# Shaping a nanobody against a DUF465 protein

Our target is a DUF465 domain-containing protein from Phreatobacter, or possibly one domain of it.

Target sequence: MAPSDVYHLAELDQMIERLRADLRDISERAASADGNASEERLADMLATQEARLQDLLAKREEILAKAEKGGRDAG

Starting nanobody: QVKLQESGGGLVQPGESLTLSCAVSVRSLSSFQMGWYRQAPGKQREMVASISASFITIYLDSVKGRFTVSRDNTKNTVKLQMNSLKPEDTAIYYCNALRATSDGSSNYWGQGTQVTVSS

Here is the predicted structure of the unmutated complex.
């Protein structure tokens, strides 16, 4: 793994962790709601944040795949 | 209406494992975010694990590496595999179903199943 990939991966992991914490909070709030208008807003937030997390996870897998291929080629 | 039924709770020793199961009475589970929550006496209910409709999982930090959530959309079931159980995992565990779509949300709870890890 190249040094730049390590730095980018660490930053990406911080973003992923913050997003997981946000999703946990939104999910807990949505699960506690009693069916009023604020629940519709929480569902939209969940869908949006899940899409962002999915994108970040895909980026992370791409970085790891590139690092493994480069390491294999170097060795 | 959506009904959730938990099973698999019980009394175990520290270090042992349990598998919780949640059967969901729906035509299709595929639109739901499923979650496991727990509440110990005198404590706030907390999310233990969730698994989205697209199979993204989220875990409480203290259970990461020990607990695994999974779902089977063909059987409309959600499971929580709990390994290396500790006394602090003692709680009532609840299954939750949340339809997280842009046209609204629906929120459903099971009755809970007791998990007790002896000290």
């Amino acid at each position: 793994m190249a040094p730049s990939d390590v730095y980018h991966l660490a930053e990406l992991d911080q973003m992923i962790e913050r997003l997981r914490a946000d999703l946990r909070d939104i999910s807990e709030r949505a699960a506690s709601a009693d069916g009023n208008a604020s629940e519709e807003r929480l569902a939209d937030m969940l869908a949006t944040q899940e899409a962002r997390l999915q994108d970040l996870l895909a980026k992370r897998e791409e970085i790891l795949a590139k690092a493994e291929k480069g390491g294999r080629d170097a060795g | 209406q959506v009904k959730l039924q938990e099973s698999g709770g019980g009394l175990v020793q520290p270090g042992e494992s349990l598998t919780l199961s949640c059967a969901v009475s729906v035509r299709s589970l595929s639109s739901f975010q499923m979650g496991w929550y727990r509440q110990a006496p005198g404590k706030q209910r907390e999310m233990v694990a969730s698994i989205s409709a697209s199979f993204i999982t989220i875990y409480l930090d203290s259970v990461k590496g020990r607990f695994t959530v999974s779902r089977d959309n063909t059987k409309n079931t959600v499971k929580l595999q709990m390994n290396s159980l500790k006394p602090e995992d003692t709680a009532i565990y609840y299954c939750n179903a949340l339809r997280a779509t842009s046209d609204g949300s629906s929120n459903y709870w099971g009755q809970g199943t007791q998990v007790t890890v002896s000290s």

The site lies on two helical stretches of the target, roughly R20 to S32 and E39 to Q54, and the loop between them. We number each chain sequentially, without an antibody numbering scheme.

All the structures and binding effects we'll see are computed, and none is an experimental result. Each candidate carries mutations in the nanobody and is compared with the baseline, the best design so far.

## 1. N96→F

We begin in CDR3, where N96 only grazes the target's A31. With N96→F, the modelled interaction gets weaker. No reliable binding pose emerges, perhaps because there is too little room for a ring. We keep the starting design.

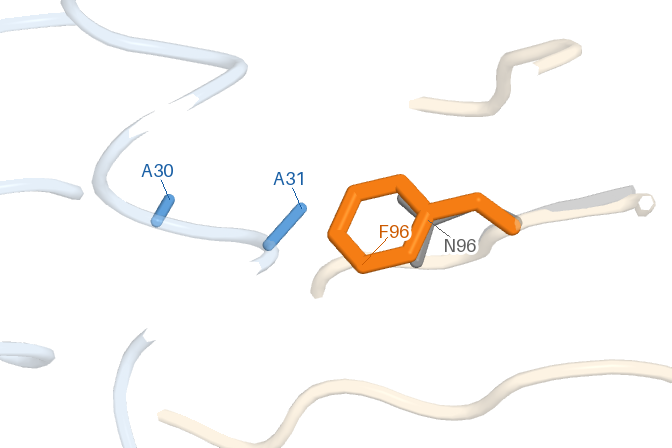
N96→F near target A30 and A31, with the old side chain in gray, the new one in orange and target residues in blue. In every panel, a dashed line is a polar contact in that particular model; the text follows the consensus of the predictions, so the two can differ.

## 2. S52→I

In CDR2, S52 makes glancing contact with the target's E50. S52→I weakens the modelled interaction, and we drop it. The pose becomes uncertain; possibly a side chain that branches so near the backbone fits poorly here.

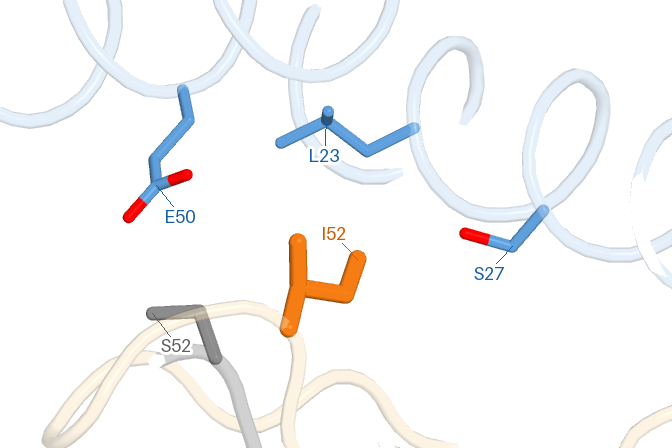
S52→I with target L23, S27 and E50.

## 3. S54→L

Nearby, S54 just brushes the target's Q54. After S54→L, the modelled interaction is about the same. The leucine does rest against that glutamine, and nanobody S105 picks up target E39, but these contacts apparently add little. The baseline stays.

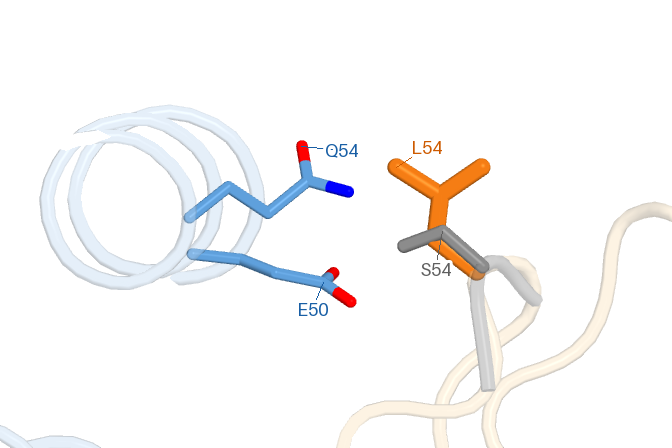
S54→L beside target E50 and Q54.

## 4. S52→Y, S54→L and L98→F

Now we combine S52→Y, S54→L and L98→F. The old serines skim the target's E50 and Q54, while L98, in CDR3, leans on its A30. The modelled interaction gets stronger, and this becomes our baseline.

Y52 lies against target L23, L46 and E50, and hydrogen-bonds to S27 and the backbone of L23. F98 reaches target A30, E39, L42, A43 and L46. The backbones of nanobody A53 and L54 bond to target E50, while nanobody Q33 gives up its bond to target S27.

Notice that each ring spans both helices, plausibly covering their nonpolar surface. Since S54→L did little alone, I suspect the rings, but we can't divide the credit.

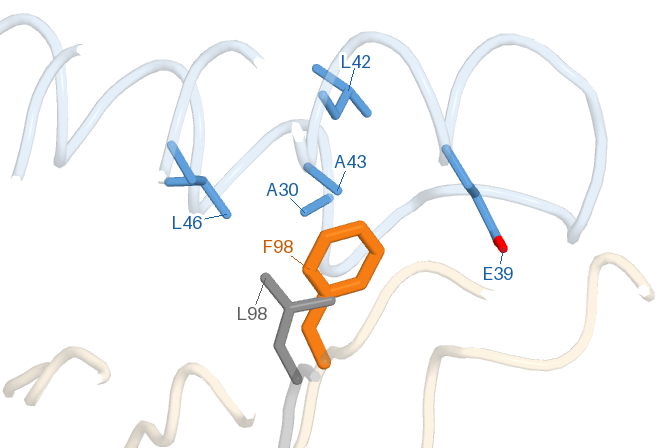
L98→F among target A30, E39, L42, A43 and L46.

## 5. S31→N, Y52→S and A53→V

Next come S31→N, Y52→S and A53→V. S31, in CDR1, has no lasting target contact, Y52 bridges the helices, and A53's backbone bonds to target E50. The result is a weaker modelled interaction, so the baseline holds.

N31 and V53 make no stable contact, S52 hardly reaches target E50, and nanobody L54 loses its backbone bond there. Removing the tyrosine is a likely cause, though it isn't isolated.

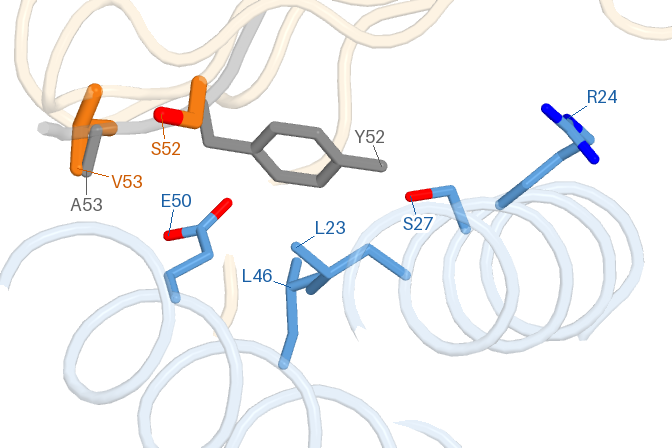
Y52→S and A53→V with target L23, S27, L46 and E50.

## 6. A53→V

What about A53→V alone, at a residue that meets target E50 through its backbone? The modelled interaction strengthens, and we carry the valine forward.

The bond to E50 persists, and framework W109 gains a hydrogen bond to the backbone of target A31. The valine adds no contact of its own, so the cause is unclear; it may steady the loop.

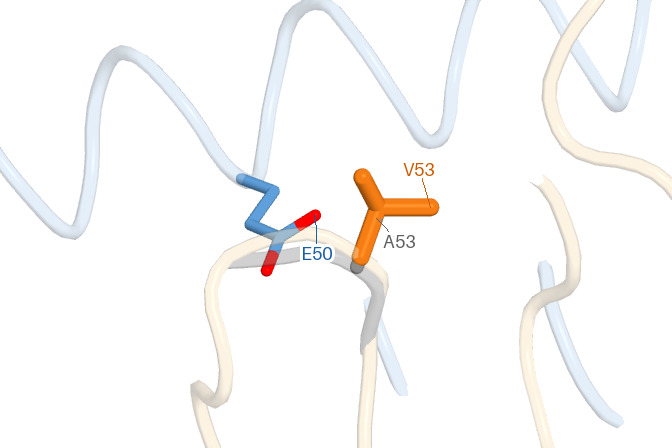
A53→V next to target E50.

## 7. S106→H

Back in CDR3, S106 sits at the edge of contact with target E39. S106→H leaves the modelled interaction essentially unchanged. H106 lies against E39 and bonds to it through the backbone, but water may compete for such polar contacts. We keep the serine.

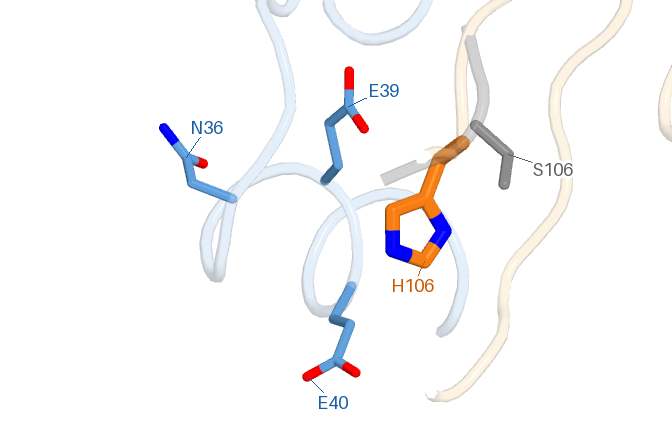
S106→H near target N36, E39 and E40.

## 8. Q33→N, L54→N and A100→N

This candidate carries Q33→N, L54→N and A100→N. Q33 rests on target L46, L54 on target E50 and Q54, and A100 lightly meets target A43. The modelled interaction gets much weaker, and we discard the set.

No dependable pose remains. Short polar amides may be poor substitutes at these packing positions, but we can't single one out.

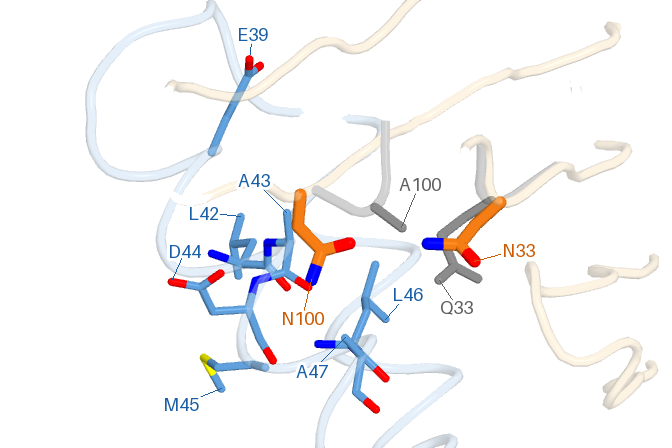
A100→N and Q33→N, overlaid on the baseline pose, near target L42, A43 and L46.

## 9. I56→T and S105→H

Here we pair I56→T with S105→H. I56, in CDR2, contacts target E50, L53 and Q54; S105, in CDR3, touches target G35 and hydrogen-bonds to E39. Together they give a stronger modelled interaction, and both enter the baseline.

T56 hydrogen-bonds to target E50 and Q54, which suggests that a hydroxyl suits this polar patch. H105 makes no lasting contact, but nanobody A100 and S106 now settle against target E40 and E39, respectively. Either mutation could be contributing.

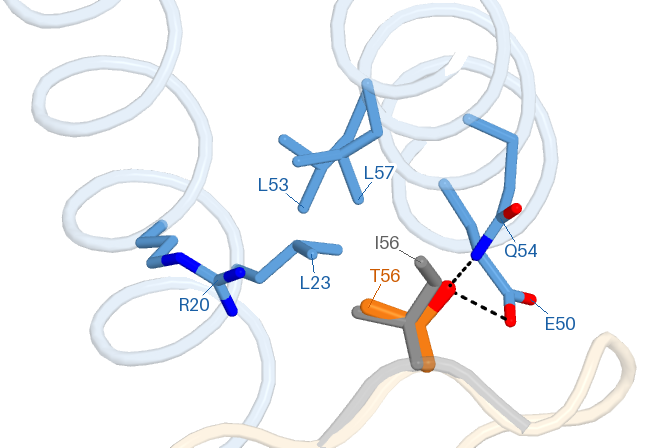
I56→T with target E50, L53 and Q54.

## 10. Y52→K, V53→P and A100→L

Consider Y52→K, V53→P and A100→L. Y52 covers target L23 and L46, V53's backbone bonds to target E50, and A100 lies against target E40. The modelled interaction becomes far weaker, so none is kept.

There is no trustworthy pose to inspect. Lysine would bring charge to the leucines, and proline lacks a backbone NH to donate, so we have more than one suspect.

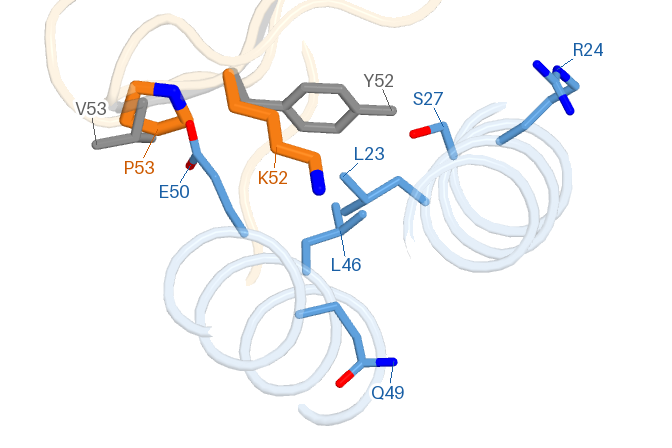
Y52→K and V53→P, overlaid on the baseline pose, near target L23, L46 and E50.

## 11. F98→K

F98 nestles among target A30, E39, L42, A43 and L46. With F98→K, the modelled interaction weakens sharply, and no convincing pose is found. Although E39 offers an opposite charge, the patch is mostly nonpolar, and burying a lysine there is probably costly. Phenylalanine stays.

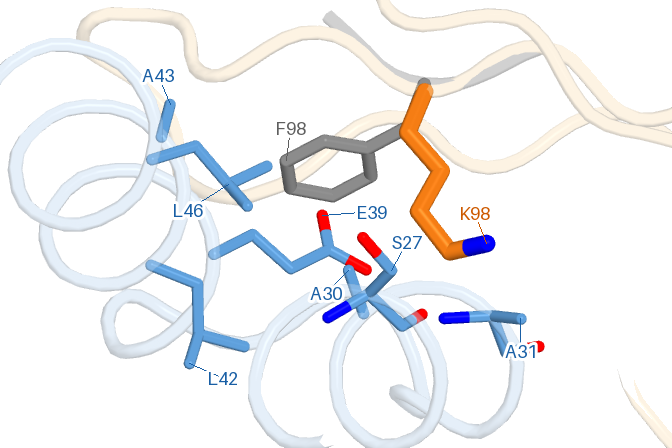
F98→K, overlaid on the baseline pose, among target A30, E39, L42, A43 and L46.

## 12. Y52→S and Y59→A

Now take Y52→S with Y59→A. Y52 links the target's helices, and Y59's backbone bonds to target R24. We get a much weaker modelled interaction and keep both tyrosines.

The pose is unresolved. This again fits a need for the ring at 52, although losing Y59's side chain might also unsettle the nanobody.

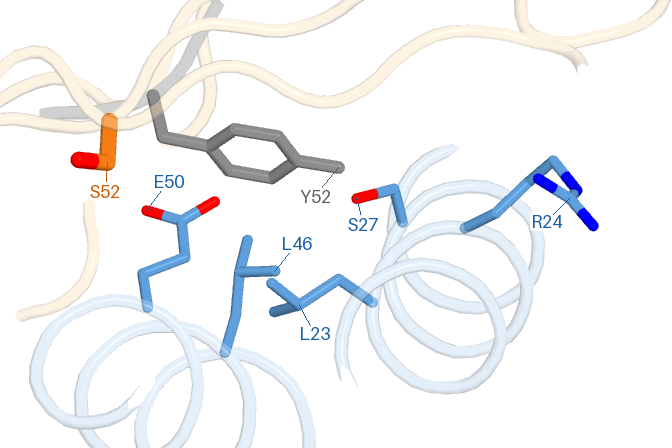
Y52→S with target L23, S27, L46 and E50.

## 13. Y52→F, I58→M and F98→H

This set is Y52→F, I58→M and F98→H. Y52 both packs and hydrogen-bonds between the helices, I58 lies along target R20, L23 and R24, and F98 covers the patch around target L42. The modelled interaction gets weaker, and the baseline stands.

F52 keeps the packing but, without a hydroxyl, loses the bonds to target L23 and S27. M58 lets go of target R20, and the smaller, more polar H98 retains only target A30. Any of these losses could matter.

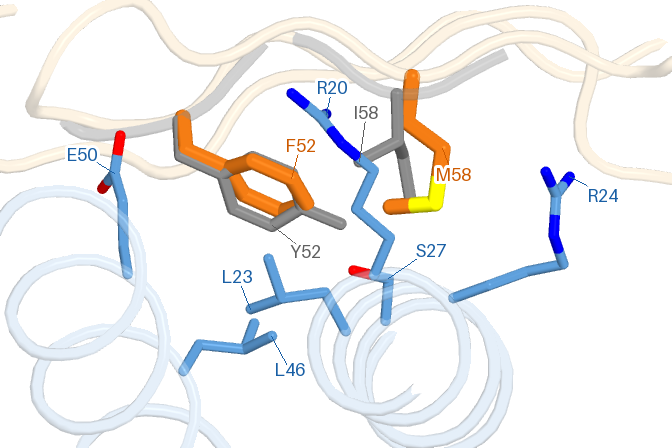
Y52→F and I58→M near target R20, L23, R24 and S27.

## 14. Q33→D

Q33, in CDR1, leans against target L46. On its own, Q33→D makes the modelled interaction far weaker, leaving no credible pose. Aspartate is shorter and charged, probably a poor neighbour for a leucine on an otherwise acidic helix. We retain glutamine.

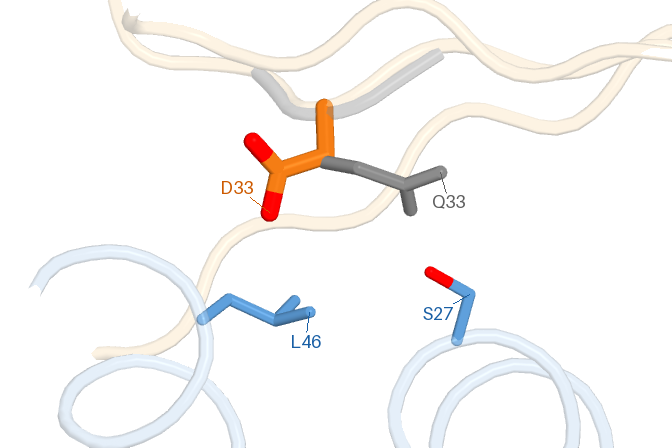
Q33→D, overlaid on the baseline pose, with target S27 and L46.

## 15. Y52→K, T56→Y and N107→V

Next we have Y52→K, T56→Y and N107→V. All the old residues make hydrogen bonds: Y52 to target L23 and S27, T56 to target E50 and Q54, and N107 to the backbone of target A30 and A31. The modelled interaction is greatly weakened, and we set this candidate aside.

Its pose is uncertain. Each mutation could disrupt those bonds, so the blame can't be assigned.

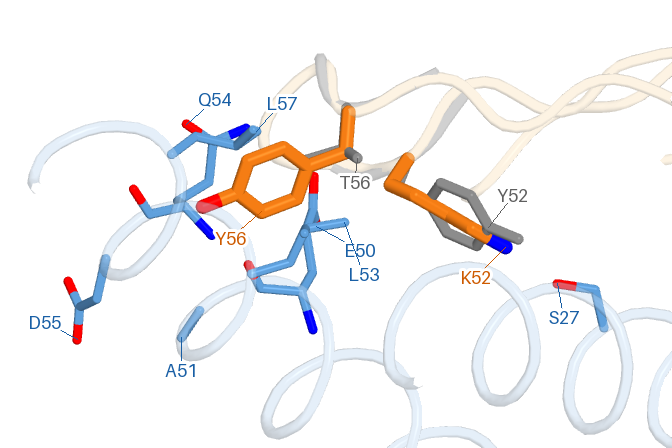
Y52→K and T56→Y, overlaid on the baseline pose, near target S27, E50 and Q54.

## 16. I58→F, N96→T and F98→Y

We turn to I58→F, N96→T and F98→Y. I58 contacts target R20, L23 and R24, N96 grazes target A31, and F98 spans both helices. Here the modelled interaction gets much weaker, so the baseline is unchanged.

F58 keeps the same partners, and T96 has no stable contact. Y98 holds only target A30 and L46, while nanobody Q33 and Y52 both slip off L46. The added hydroxyl may fit this nonpolar patch poorly, though the other mutations could also shift the pose.

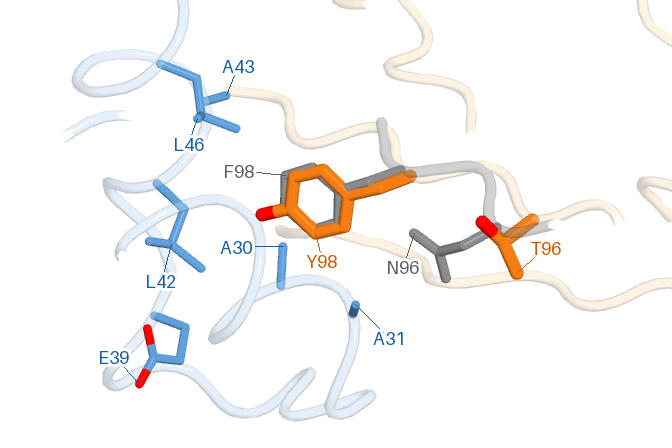
F98→Y and N96→T near target A30, A31, L42 and L46.

## 17. I58→V

I58→V trims the side chain lying along target R20, L23 and R24. The modelled interaction hardly changes. Valine reaches the same residues, suggesting that the extra carbon is dispensable, and a new salt bridge from nanobody D61 to target R24 brings no clear benefit. Isoleucine stays.

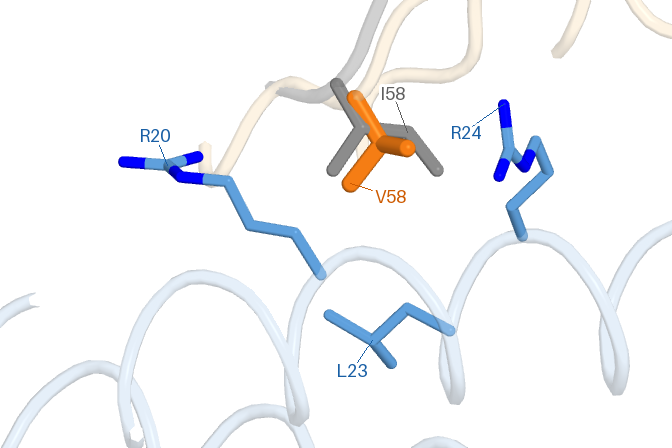
I58→V against target R20, L23 and R24.

## 18. S28→D and D103→G

S28→D in CDR1 and D103→G in CDR3 alter residues with no persistent target contact. The modelled interaction stays about level. Neither replacement engages the target, which probably explains it, though nanobody A100 loses touch with target E40. We adopt neither.

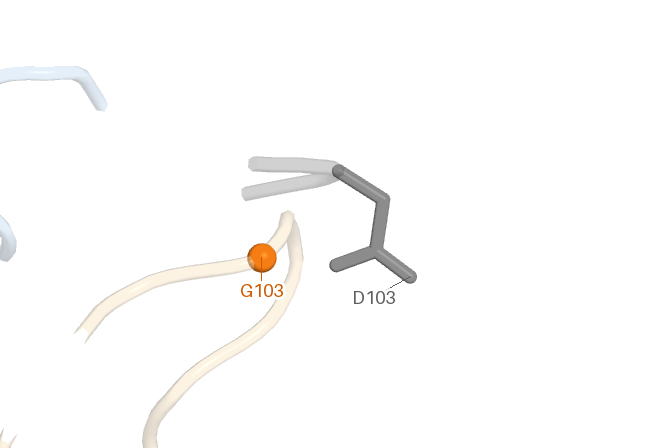
D103→G, with the baseline nanobody overlaid on the new pose and no target residue near enough to draw.

## 19. L54→D

L54 lies against target E50 and Q54, and its backbone bonds to E50. L54→D yields a far weaker modelled interaction, with no reliable pose. Serine and leucine performed similarly here earlier, so repulsion from E50 is a likelier explanation than lost bulk. We keep leucine.

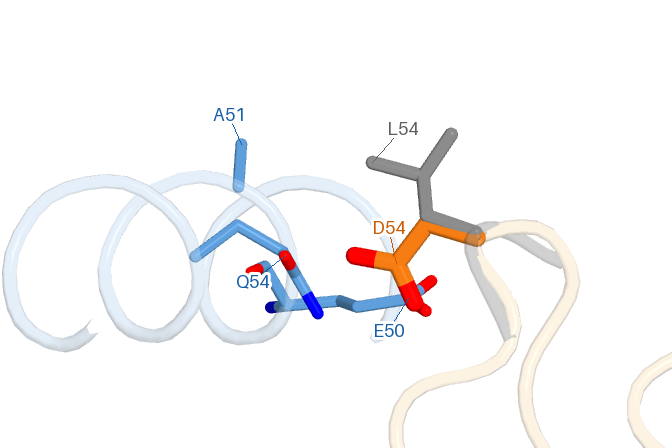
L54→D, overlaid on the baseline pose, beside target E50, A51 and Q54.

## What this target wants

The best design is candidate 9, carrying S52→Y, A53→V, S54→L, I56→T, L98→F and S105→H. Its modelled interaction is far stronger than the starting design's, although confidence in the interface is only moderate.

Final nanobody: QVKLQESGGGLVQPGESLTLSCAVSVRSLSSFQMGWYRQAPGKQREMVASIYVLFTTIYLDSVKGRFTVSRDNTKNTVKLQMNSLKPEDTAIYYCNAFRATSDGHSNYWGQGTQVTVSS

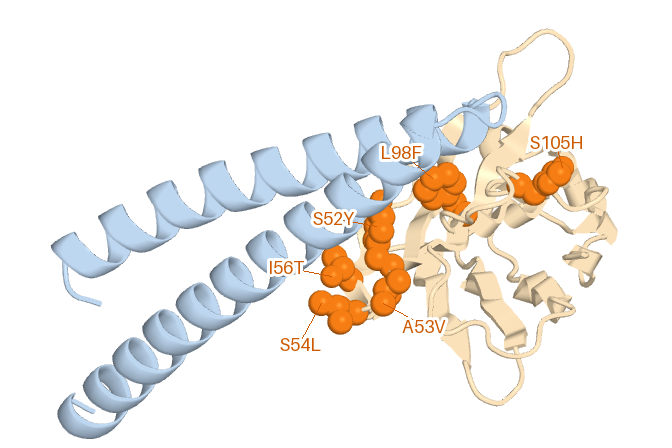
The final complex, with the target in pale blue, the nanobody in pale orange and the changed side chains as orange spheres.

The predictions favor a pair of rings bridging the helices. Tyrosine at nanobody position 52 covers target L23 and L46 while hydrogen-bonding to S27. Phenylalanine at 98 suits the largely nonpolar patch around target A30, L42, A43 and L46.

They also favor a CDR2 backbone that bonds to target E50 from positions 53 to 56, with valine at 53, an uncharged residue at 54 and probably threonine at 56. Around this core, isoleucine or valine serves at 58 and glutamine at 33, while N107 and framework Y37, M47 and W109 hold the target's first helix.

What the predictions disfavor most clearly is aspartate at 33 or 54, lysine at 98, isoleucine at 52 and phenylalanine at 96. Combinations that replace Y52 or F98 also fare worse, even with similar rings, and extra contacts at the rim don't reliably strengthen the modelled interaction.